Interviewer: The target is the NIF system FeS cluster assembly NifU N-terminal domain-containing protein from Candidatus Woykebacteria.

Target sequence: MNMYKELILEHYQNPQNWGDLSGANVTQLGNNPLCGDVICLKLKIKQGKLADFKYIAQGCALSVACASLLSEEIIGLRLNELINYSKEDMSRLTGIELTPSRLKCSLLALETLKEALRKYVTEKV

Starting nanobody, numbered sequentially along the chain: QVQLVESGGGLVQAGDSLTLSCAASGRTDSTKAMGWFRQHPGKEREFVASIVLRSGRTYYADSVKGRFTISRDDVKNMVYLQMNSLKPEDTAVYYCAAAKRVYFPFSDENYDYWGQGTQVTVSS

A model of the two together, with the target as the first chain:
Amino acid sequence: MNMYKELILEHYQNPQNWGDLSGANVTQLGNNPLCGDVICLKLKIKQGKLADFKYIAQGCALSVACASLLSEEIIGLRLNELINYSKEDMSRLTGIELTPSRLKCSLLALETLKEALRKYVTEKV
Amino acid sequence: QVQLVESGGGLVQAGDSLTLSCAASGRTDSTKAMGWFRQHPGKEREFVASIVLRSGRTYYADSVKGRFTISRDDVKNMVYLQMNSLKPEDTAVYYCAAAKRVYFPFSDENYDYWGQGTQVTVSS
Repeated sequence: MNMYKELILEHYQNPQNWGDLSGANVTQLGNNPLCGDVICLKLKIKQGKLADFKYIAQGCALSVACASLLSEEIIGLRLNELINYSKEDMSRLTGIELTPSRLKCSLLALETLKEALRKYVTEKV
Repeated sequence: QVQLVESGGGLVQAGDSLTLSCAASGRTDSTKAMGWFRQHPGKEREFVASIVLRSGRTYYADSVKGRFTISRDDVKNMVYLQMNSLKPEDTAVYYCAAAKRVYFPFSDENYDYWGQGTQVTVSS
């Protein structure tokens, strides 16, 4: 098994930061209608930083694993750093090039997170 | 700027155990992962083990699984590599590395800071 496939399998089988989040102040649903993947994010935002992050996801191994990998990177970052997180960062987290066939699964968690952050920032006007 | 200093290398016999230590200093609060790589004579540097500092999740090369254990002490800013059941093929220079991002852990290009290395020699 190559190291990329081992990483994806590990995070699919043992996802980091899985579950509900007590004291979350942001909840965001996301889905990929092409493959039926779904995710629910719960964020705890304090003083402009992501203090904690939890999720529950159902979908292909890549979409679940990418949510897990993303969760390990983002906790503790400021919101303005998170908004700039990109598909290139997801490619570096996984070690693979995100071909068109992989993009929707690979980006579900990130796009859902960015939607949540955009709404949170806009609603704090 | 993070500085990494390895220690604990040496000459041992096959079957022995050895513990490598890596002391981190400087702006260590910006690092999110640490790991060990090794370089055999005349070969490219290869991944050995890594740990994500926040979660404690670890990764190992297949060649060392079950024999090597990476661990950390966040208070002392130390990372350790416990090497058990050493074999002559484990002979290499071992490098400590640290990363600012939790990127794909098996590629040395994703590590931002490197120690000078410590020699481990396993005689048959």

Designer: Every structure and every effect on binding here is computed rather than measured.

Interviewer: For the first round, tell me plainly whether Phe106Glu helps or harms the binder's predicted binding.

Designer: Harms, badly. Phe106, in the binder's CDR3 loop, rests against Met3 in a target helix. Glutamate still reaches Met3, and the binder's Phe47 now touches it too, but the binder's Val102 loses contact with target Glu72, and its Pro105 with target Leu7. A charged carboxylate is probably a poor partner for this oily patch.

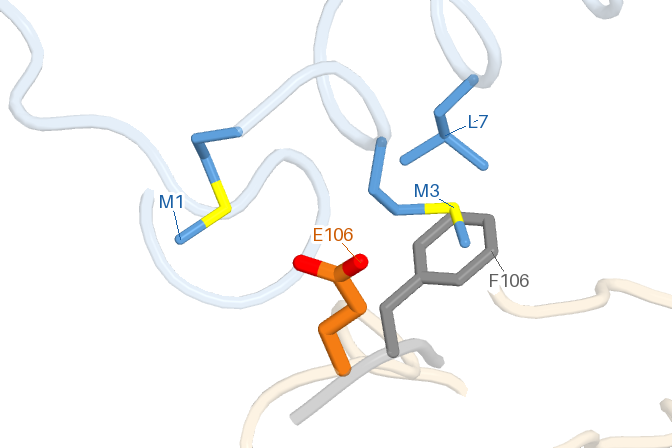
Phe106Glu near target Met1, Met3 and Leu7, with the old side chain gray, the new one orange and target residues blue. Dashes in these pictures mark polar contacts in a single prediction; only those that persist from model to model count as bonds in the text.

Interviewer: I'd welcome your opinion on whether Phe104Met pushes the predicted affinity up or down.

Designer: Down, a long way. The binder's Phe104, also in CDR3, nestles among target Met3, Tyr4, Leu7, Thr94 and Gly95, while its backbone hydrogen-bonds to that of target Arg92. With methionine, the complex can't be placed reliably. I infer that this site needs a broad, rigid ring, which a thin, flexible chain can't replace even though it is hydrophobic.

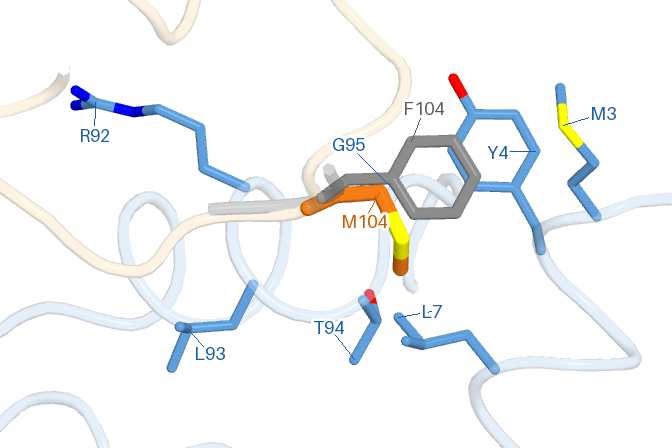
Phe104Met amid target Met3, Tyr4, Leu7, Arg92, Thr94 and Gly95.

Interviewer: Is the binder expected to bind better with Ser55Ala?

Designer: No, worse. Ser55, in the binder's CDR2, sits against target Gln16 and hydrogen-bonds to target Glu72. Alanine only grazes them. The mutation removes just the hydroxyl, so that small polar group appears to matter.

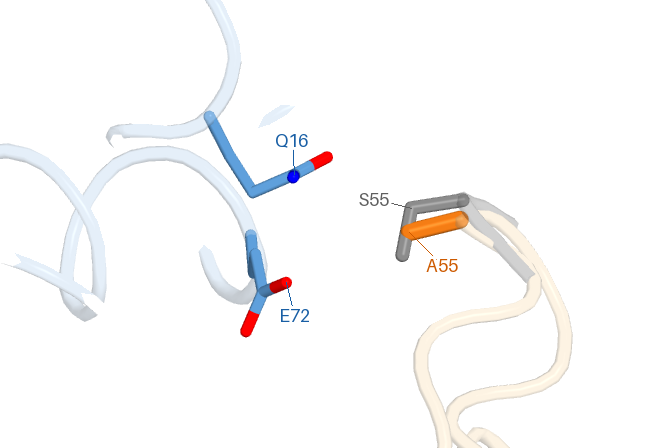
Ser55Ala beside target Gln16 and Glu72.

Interviewer: What's the predicted effect of Arg101Tyr on binding?

Designer: Negative, and strongly so. The binder's Arg101, in CDR3, lies along target Glu73 and forms salt bridges with it and with target Asp89. Tyrosine leaves the binding arrangement uncertain, so I can't describe its contacts. Presumably these acidic residues need a positive partner, which a neutral ring can't supply.

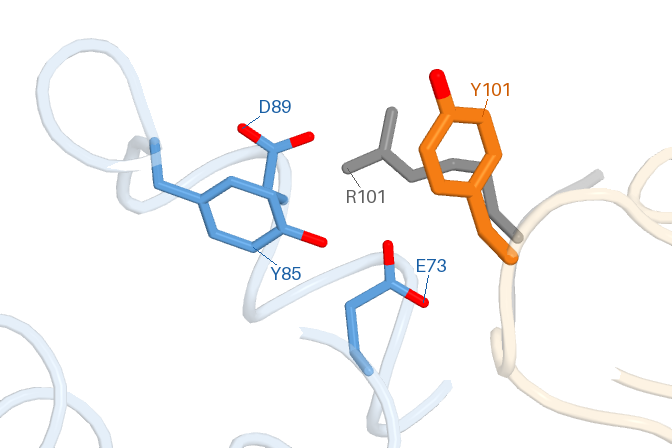
Arg101Tyr near target Glu73, Tyr85 and Asp89.

Interviewer: Does Phe104Tyr help or harm binding in the predictions?

Designer: Helps. The ring keeps its place against target Tyr4, Leu7, Thr94 and Gly95, and the backbone bond to target Arg92 survives. Contact with target Met3 drops away, but a hydrogen bond to the backbone of Tyr4 appears. Tyrosine preserves the shape that methionine lacks, and its hydroxyl may add a little in this setting. This becomes the running best.

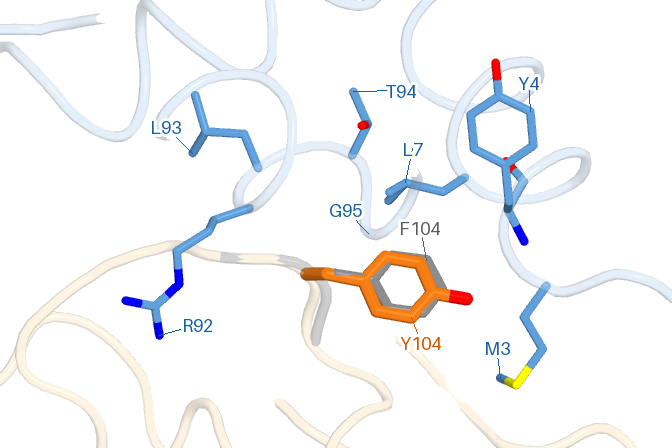
Phe104Tyr amid target Met3, Tyr4, Leu7, Arg92, Thr94 and Gly95.

Interviewer: On that design, would you say Tyr103Gln moves the computed affinity up or down?

Designer: Down, sharply. The binder's Tyr103, in CDR3, hydrogen-bonds to target Asp89 and leans on Arg92 and Leu93 along the same helix. Glutamine yields no trustworthy model of the complex. It can form hydrogen bonds, but probably lacks the reach and flat surface to do both of tyrosine's jobs.

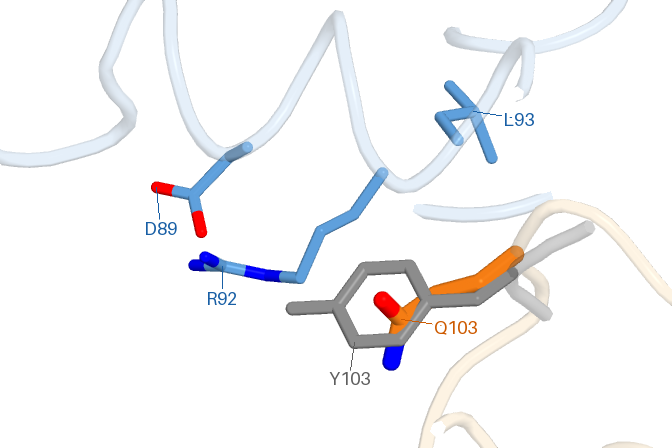
Tyr103Gln beside target Asp89, Arg92 and Leu93.

Interviewer: Is the binder predicted to bind the target better with Phe106Tyr?

Designer: Yes, better. Both rings rest on target Met3, and no new bond appears, so the contacts don't explain the gain. Taken with the glutamate result, it suggests that this spot accepts a polar tip on an aromatic ring far more readily than a short, charged side chain. The running best now carries Phe104Tyr/Phe106Tyr.

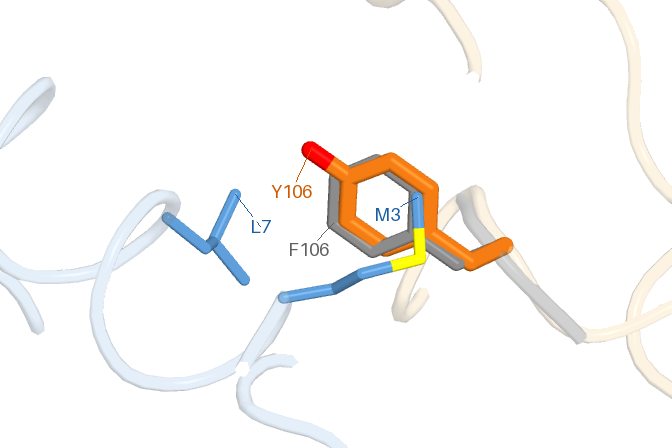
Phe106Tyr near target Met3 and Leu7.

Interviewer: What's the modelled effect of Lys32Arg on binding?

Designer: Neutral. In the running best, Lys32 in the binder's CDR1 hydrogen-bonds to the backbone of target Glu73. Arginine keeps that bond, adds a salt bridge to Glu73, and reaches the adjoining target loop, bonding to the backbone of Ile75 and touching Leu77. The extra contacts bring no clear benefit, perhaps because either long, positive side chain meets the main need. Lysine stays.

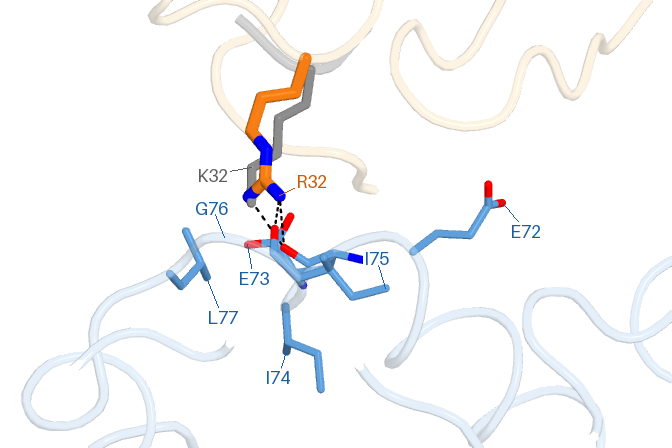
Lys32Arg near target Glu72, Glu73, Ile75 and Leu77.

Interviewer: Tell me plainly whether Arg54Met is expected to help or harm binding.

Designer: Harm. The binder's Arg54, in CDR2, hydrogen-bonds to target Asn17 and lies against target Ile75. Methionine might seem a natural partner for isoleucine, yet it keeps no lasting contact with the target. Arginine's polar end may be what holds the side chain in position.

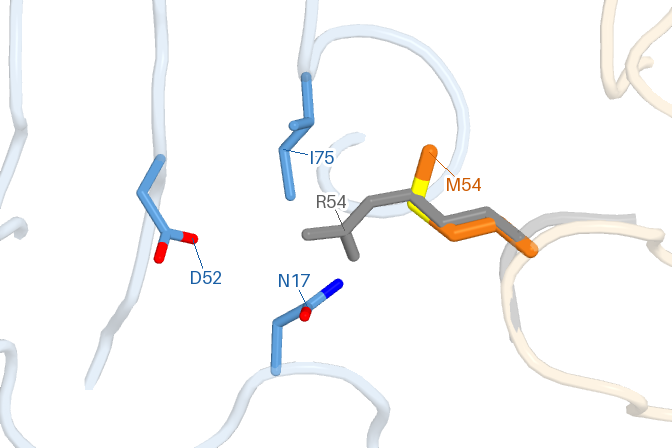
Arg54Met near target Asn17, Asp52 and Ile75.

Interviewer: And does Arg54Lys push the predicted affinity up or down?

Designer: Down. Lysine keeps the charge, but misses the bond to target Asn17 and only brushes target Ile75. The binder's Val102 also stops pressing on target Glu72 and Glu73. Since both replacements fall short, I infer that arginine's reach and flat, hydrogen-bonding guanidinium group matter beyond charge alone. Arg54 is retained.

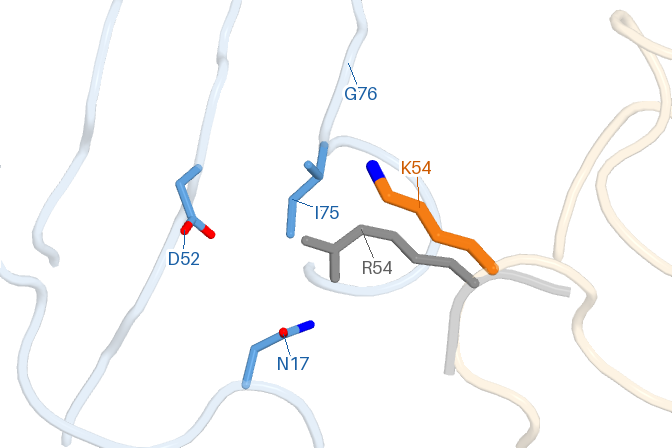
Arg54Lys near target Asn17, Asp52, Ile75 and Gly76.

Interviewer: Does the modelled binding get better with Glu109Leu?

Designer: No, worse. The binder's Glu109, in CDR3, has no persistent contact with the target, and leucine merely skims target Arg92. The contacts don't account for the loss. Glutamate might support the loop's shape or the local charge balance, but that is conjecture.

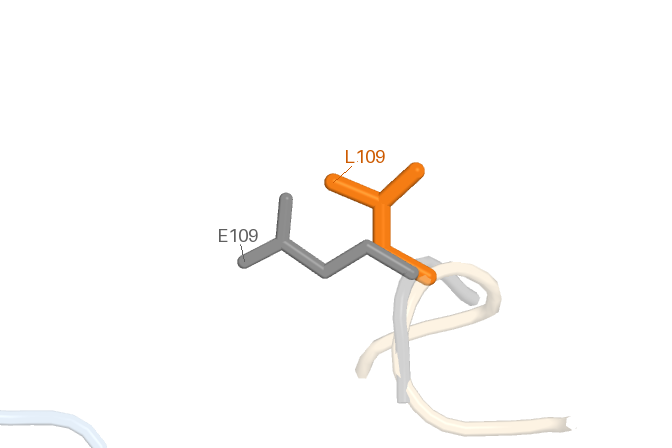
Glu109Leu, with no target residue near enough to be drawn.

Interviewer: What's the predicted effect of Val102Leu?

Designer: Positive. The binder's Val102, in CDR3, presses on target Glu72 and Glu73, and its backbone hydrogen-bonds to Glu73. Leucine keeps that bond and the contact with Glu72, though it no longer presses on Glu73. Meanwhile the binder's Tyr104 gains contact with target Met3. The longer side chain may seat the loop more comfortably. Val102Leu joins the running best.

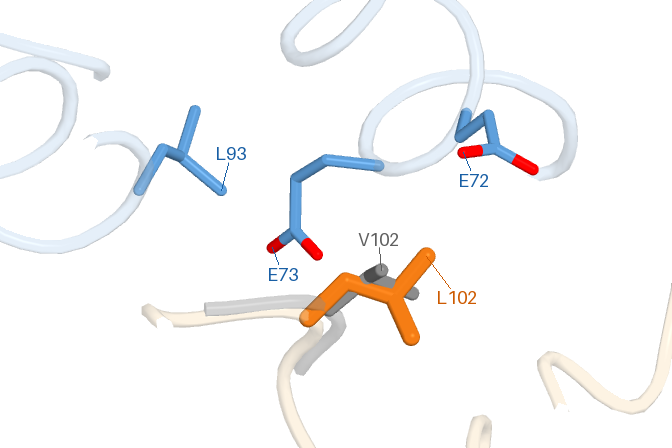
Val102Leu beside target Glu72, Glu73 and Leu93.

Interviewer: Does Lys32Tyr help or harm that design's computed binding?

Designer: Harms, severely. In this design the binder's Lys32 has both a salt bridge to target Glu73 and a hydrogen bond to its backbone. Tyrosine makes neither, and hardly reaches Glu73 or target Leu77. The binder's Tyr104 gains a backbone bond to target Leu93 but loses target Met3, and its Ser55 no longer rests on target Gln16. With arginine tolerated and tyrosine not, a flexible, positive side chain looks like the requirement.

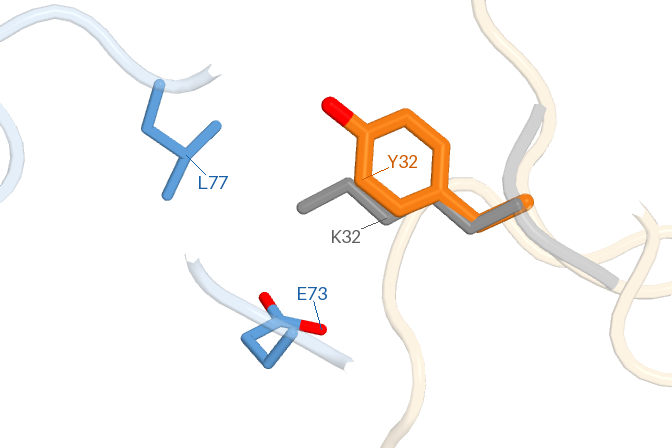
Lys32Tyr near target Glu73 and Leu77.

Interviewer: I'd welcome your view on whether Tyr103Leu sends the expected affinity up or down.

Designer: Down. Leucine still leans on target Arg92, but gives up the hydrogen bond to target Asp89 and the contact with Leu93. The binder's Arg101 now sits near the like-charged Arg92, and its Asn110 loses a hydrogen bond to that residue. The binder's Tyr104 and Ser55 also change contacts as they do with Lys32Tyr. Leucine offers a nonpolar surface and glutamine a polar tip, but the site seems to want both, as tyrosine provides.

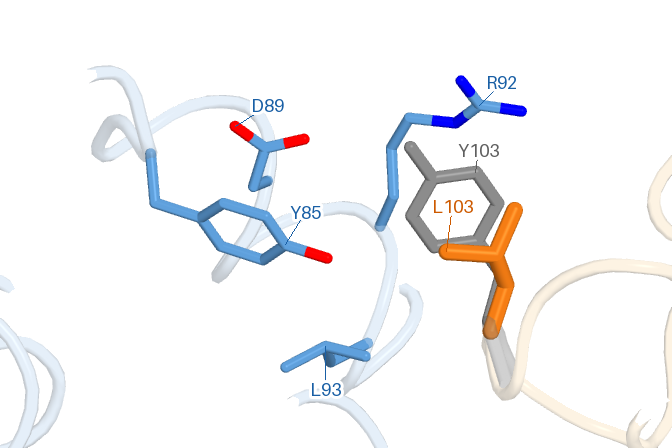
Tyr103Leu near target Tyr85, Asp89, Arg92 and Leu93.

Interviewer: Is the binder predicted to bind better with Tyr104Phe?

Designer: No, about the same. Phenylalanine touches the same target residues, Met3, Tyr4, Leu7, Thr94 and Gly95, and keeps the backbone bond to Arg92. Only the hydrogen bond to the backbone of Tyr4 disappears. That tempers the earlier gain from tyrosine: with Leu102 and Tyr106 in the binder, the hydroxyl seems dispensable, and the ring is probably what counts. Tyr104 stays in the running best.

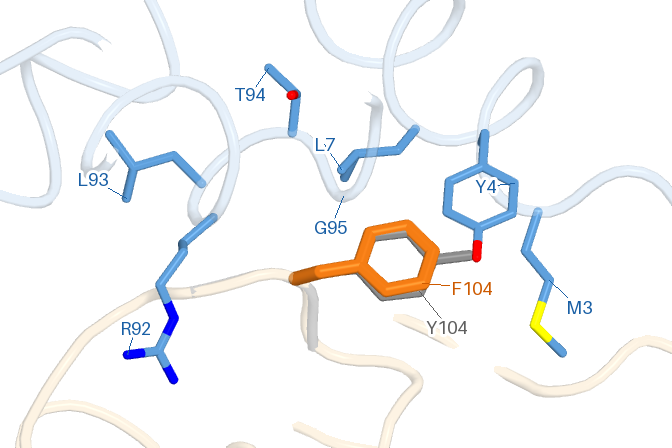
Tyr104Phe amid target Met3, Tyr4, Leu7, Arg92, Thr94 and Gly95.

Interviewer: Which design comes out best overall?

Designer: The one carrying Val102Leu/Phe104Tyr/Phe106Tyr, all in CDR3. It is predicted to bind far better than the starting nanobody, and its interface is modelled with confidence.

Final sequence: QVQLVESGGGLVQAGDSLTLSCAASGRTDSTKAMGWFRQHPGKEREFVASIVLRSGRTYYADSVKGRFTISRDDVKNMVYLQMNSLKPEDTAVYYCAAAKRLYYPYSDENYDYWGQGTQVTVSS

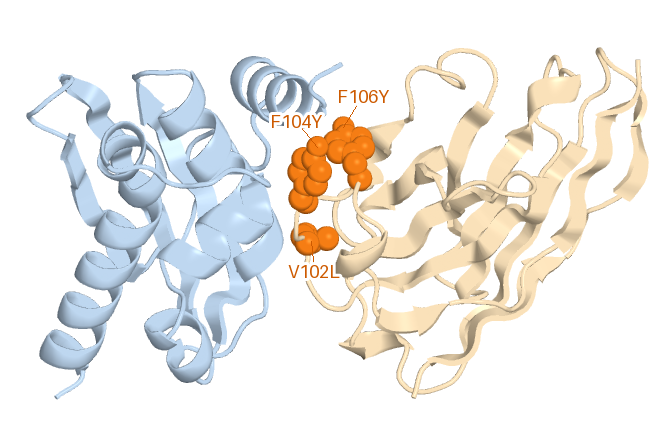
The whole final complex, with the target pale blue, the binder pale orange and the side chains that differ from the start as orange spheres.

Interviewer: So what does this target want from a binder?

Designer: The predictions favor an aromatic CDR3 supported by positive charges. Binder position 104 wants a ring, tyrosine or phenylalanine, between the target's N-terminal helix and its Thr94 and Gly95. Position 106 does best with tyrosine against target Met3. Position 103 favors tyrosine too, bonding to target Asp89 while covering Arg92 and Leu93, and 102 prefers leucine to valine beside target Glu72.

For the target's acidic residues, they favor arginine at binder position 101, bridging Glu73 and Asp89, and lysine or arginine at 32, facing Glu73. In CDR2, they favor Arg54 against target Ile75 and Ser55 bonding to target Glu72. The binder's Arg57 pairs with target Glu10 and Glu72, and its Tyr59 contacts target Leu7 and His11, though neither is varied here.

The largest predicted losses come from giving up the ring at 103, 104 or 106, or replacing the positive charge at 32 or 101 with tyrosine, so avoid those. Be wary too of swapping Arg54 even for lysine, removing the Ser55 hydroxyl, or making Glu109 hydrophobic just because it seems to touch nothing.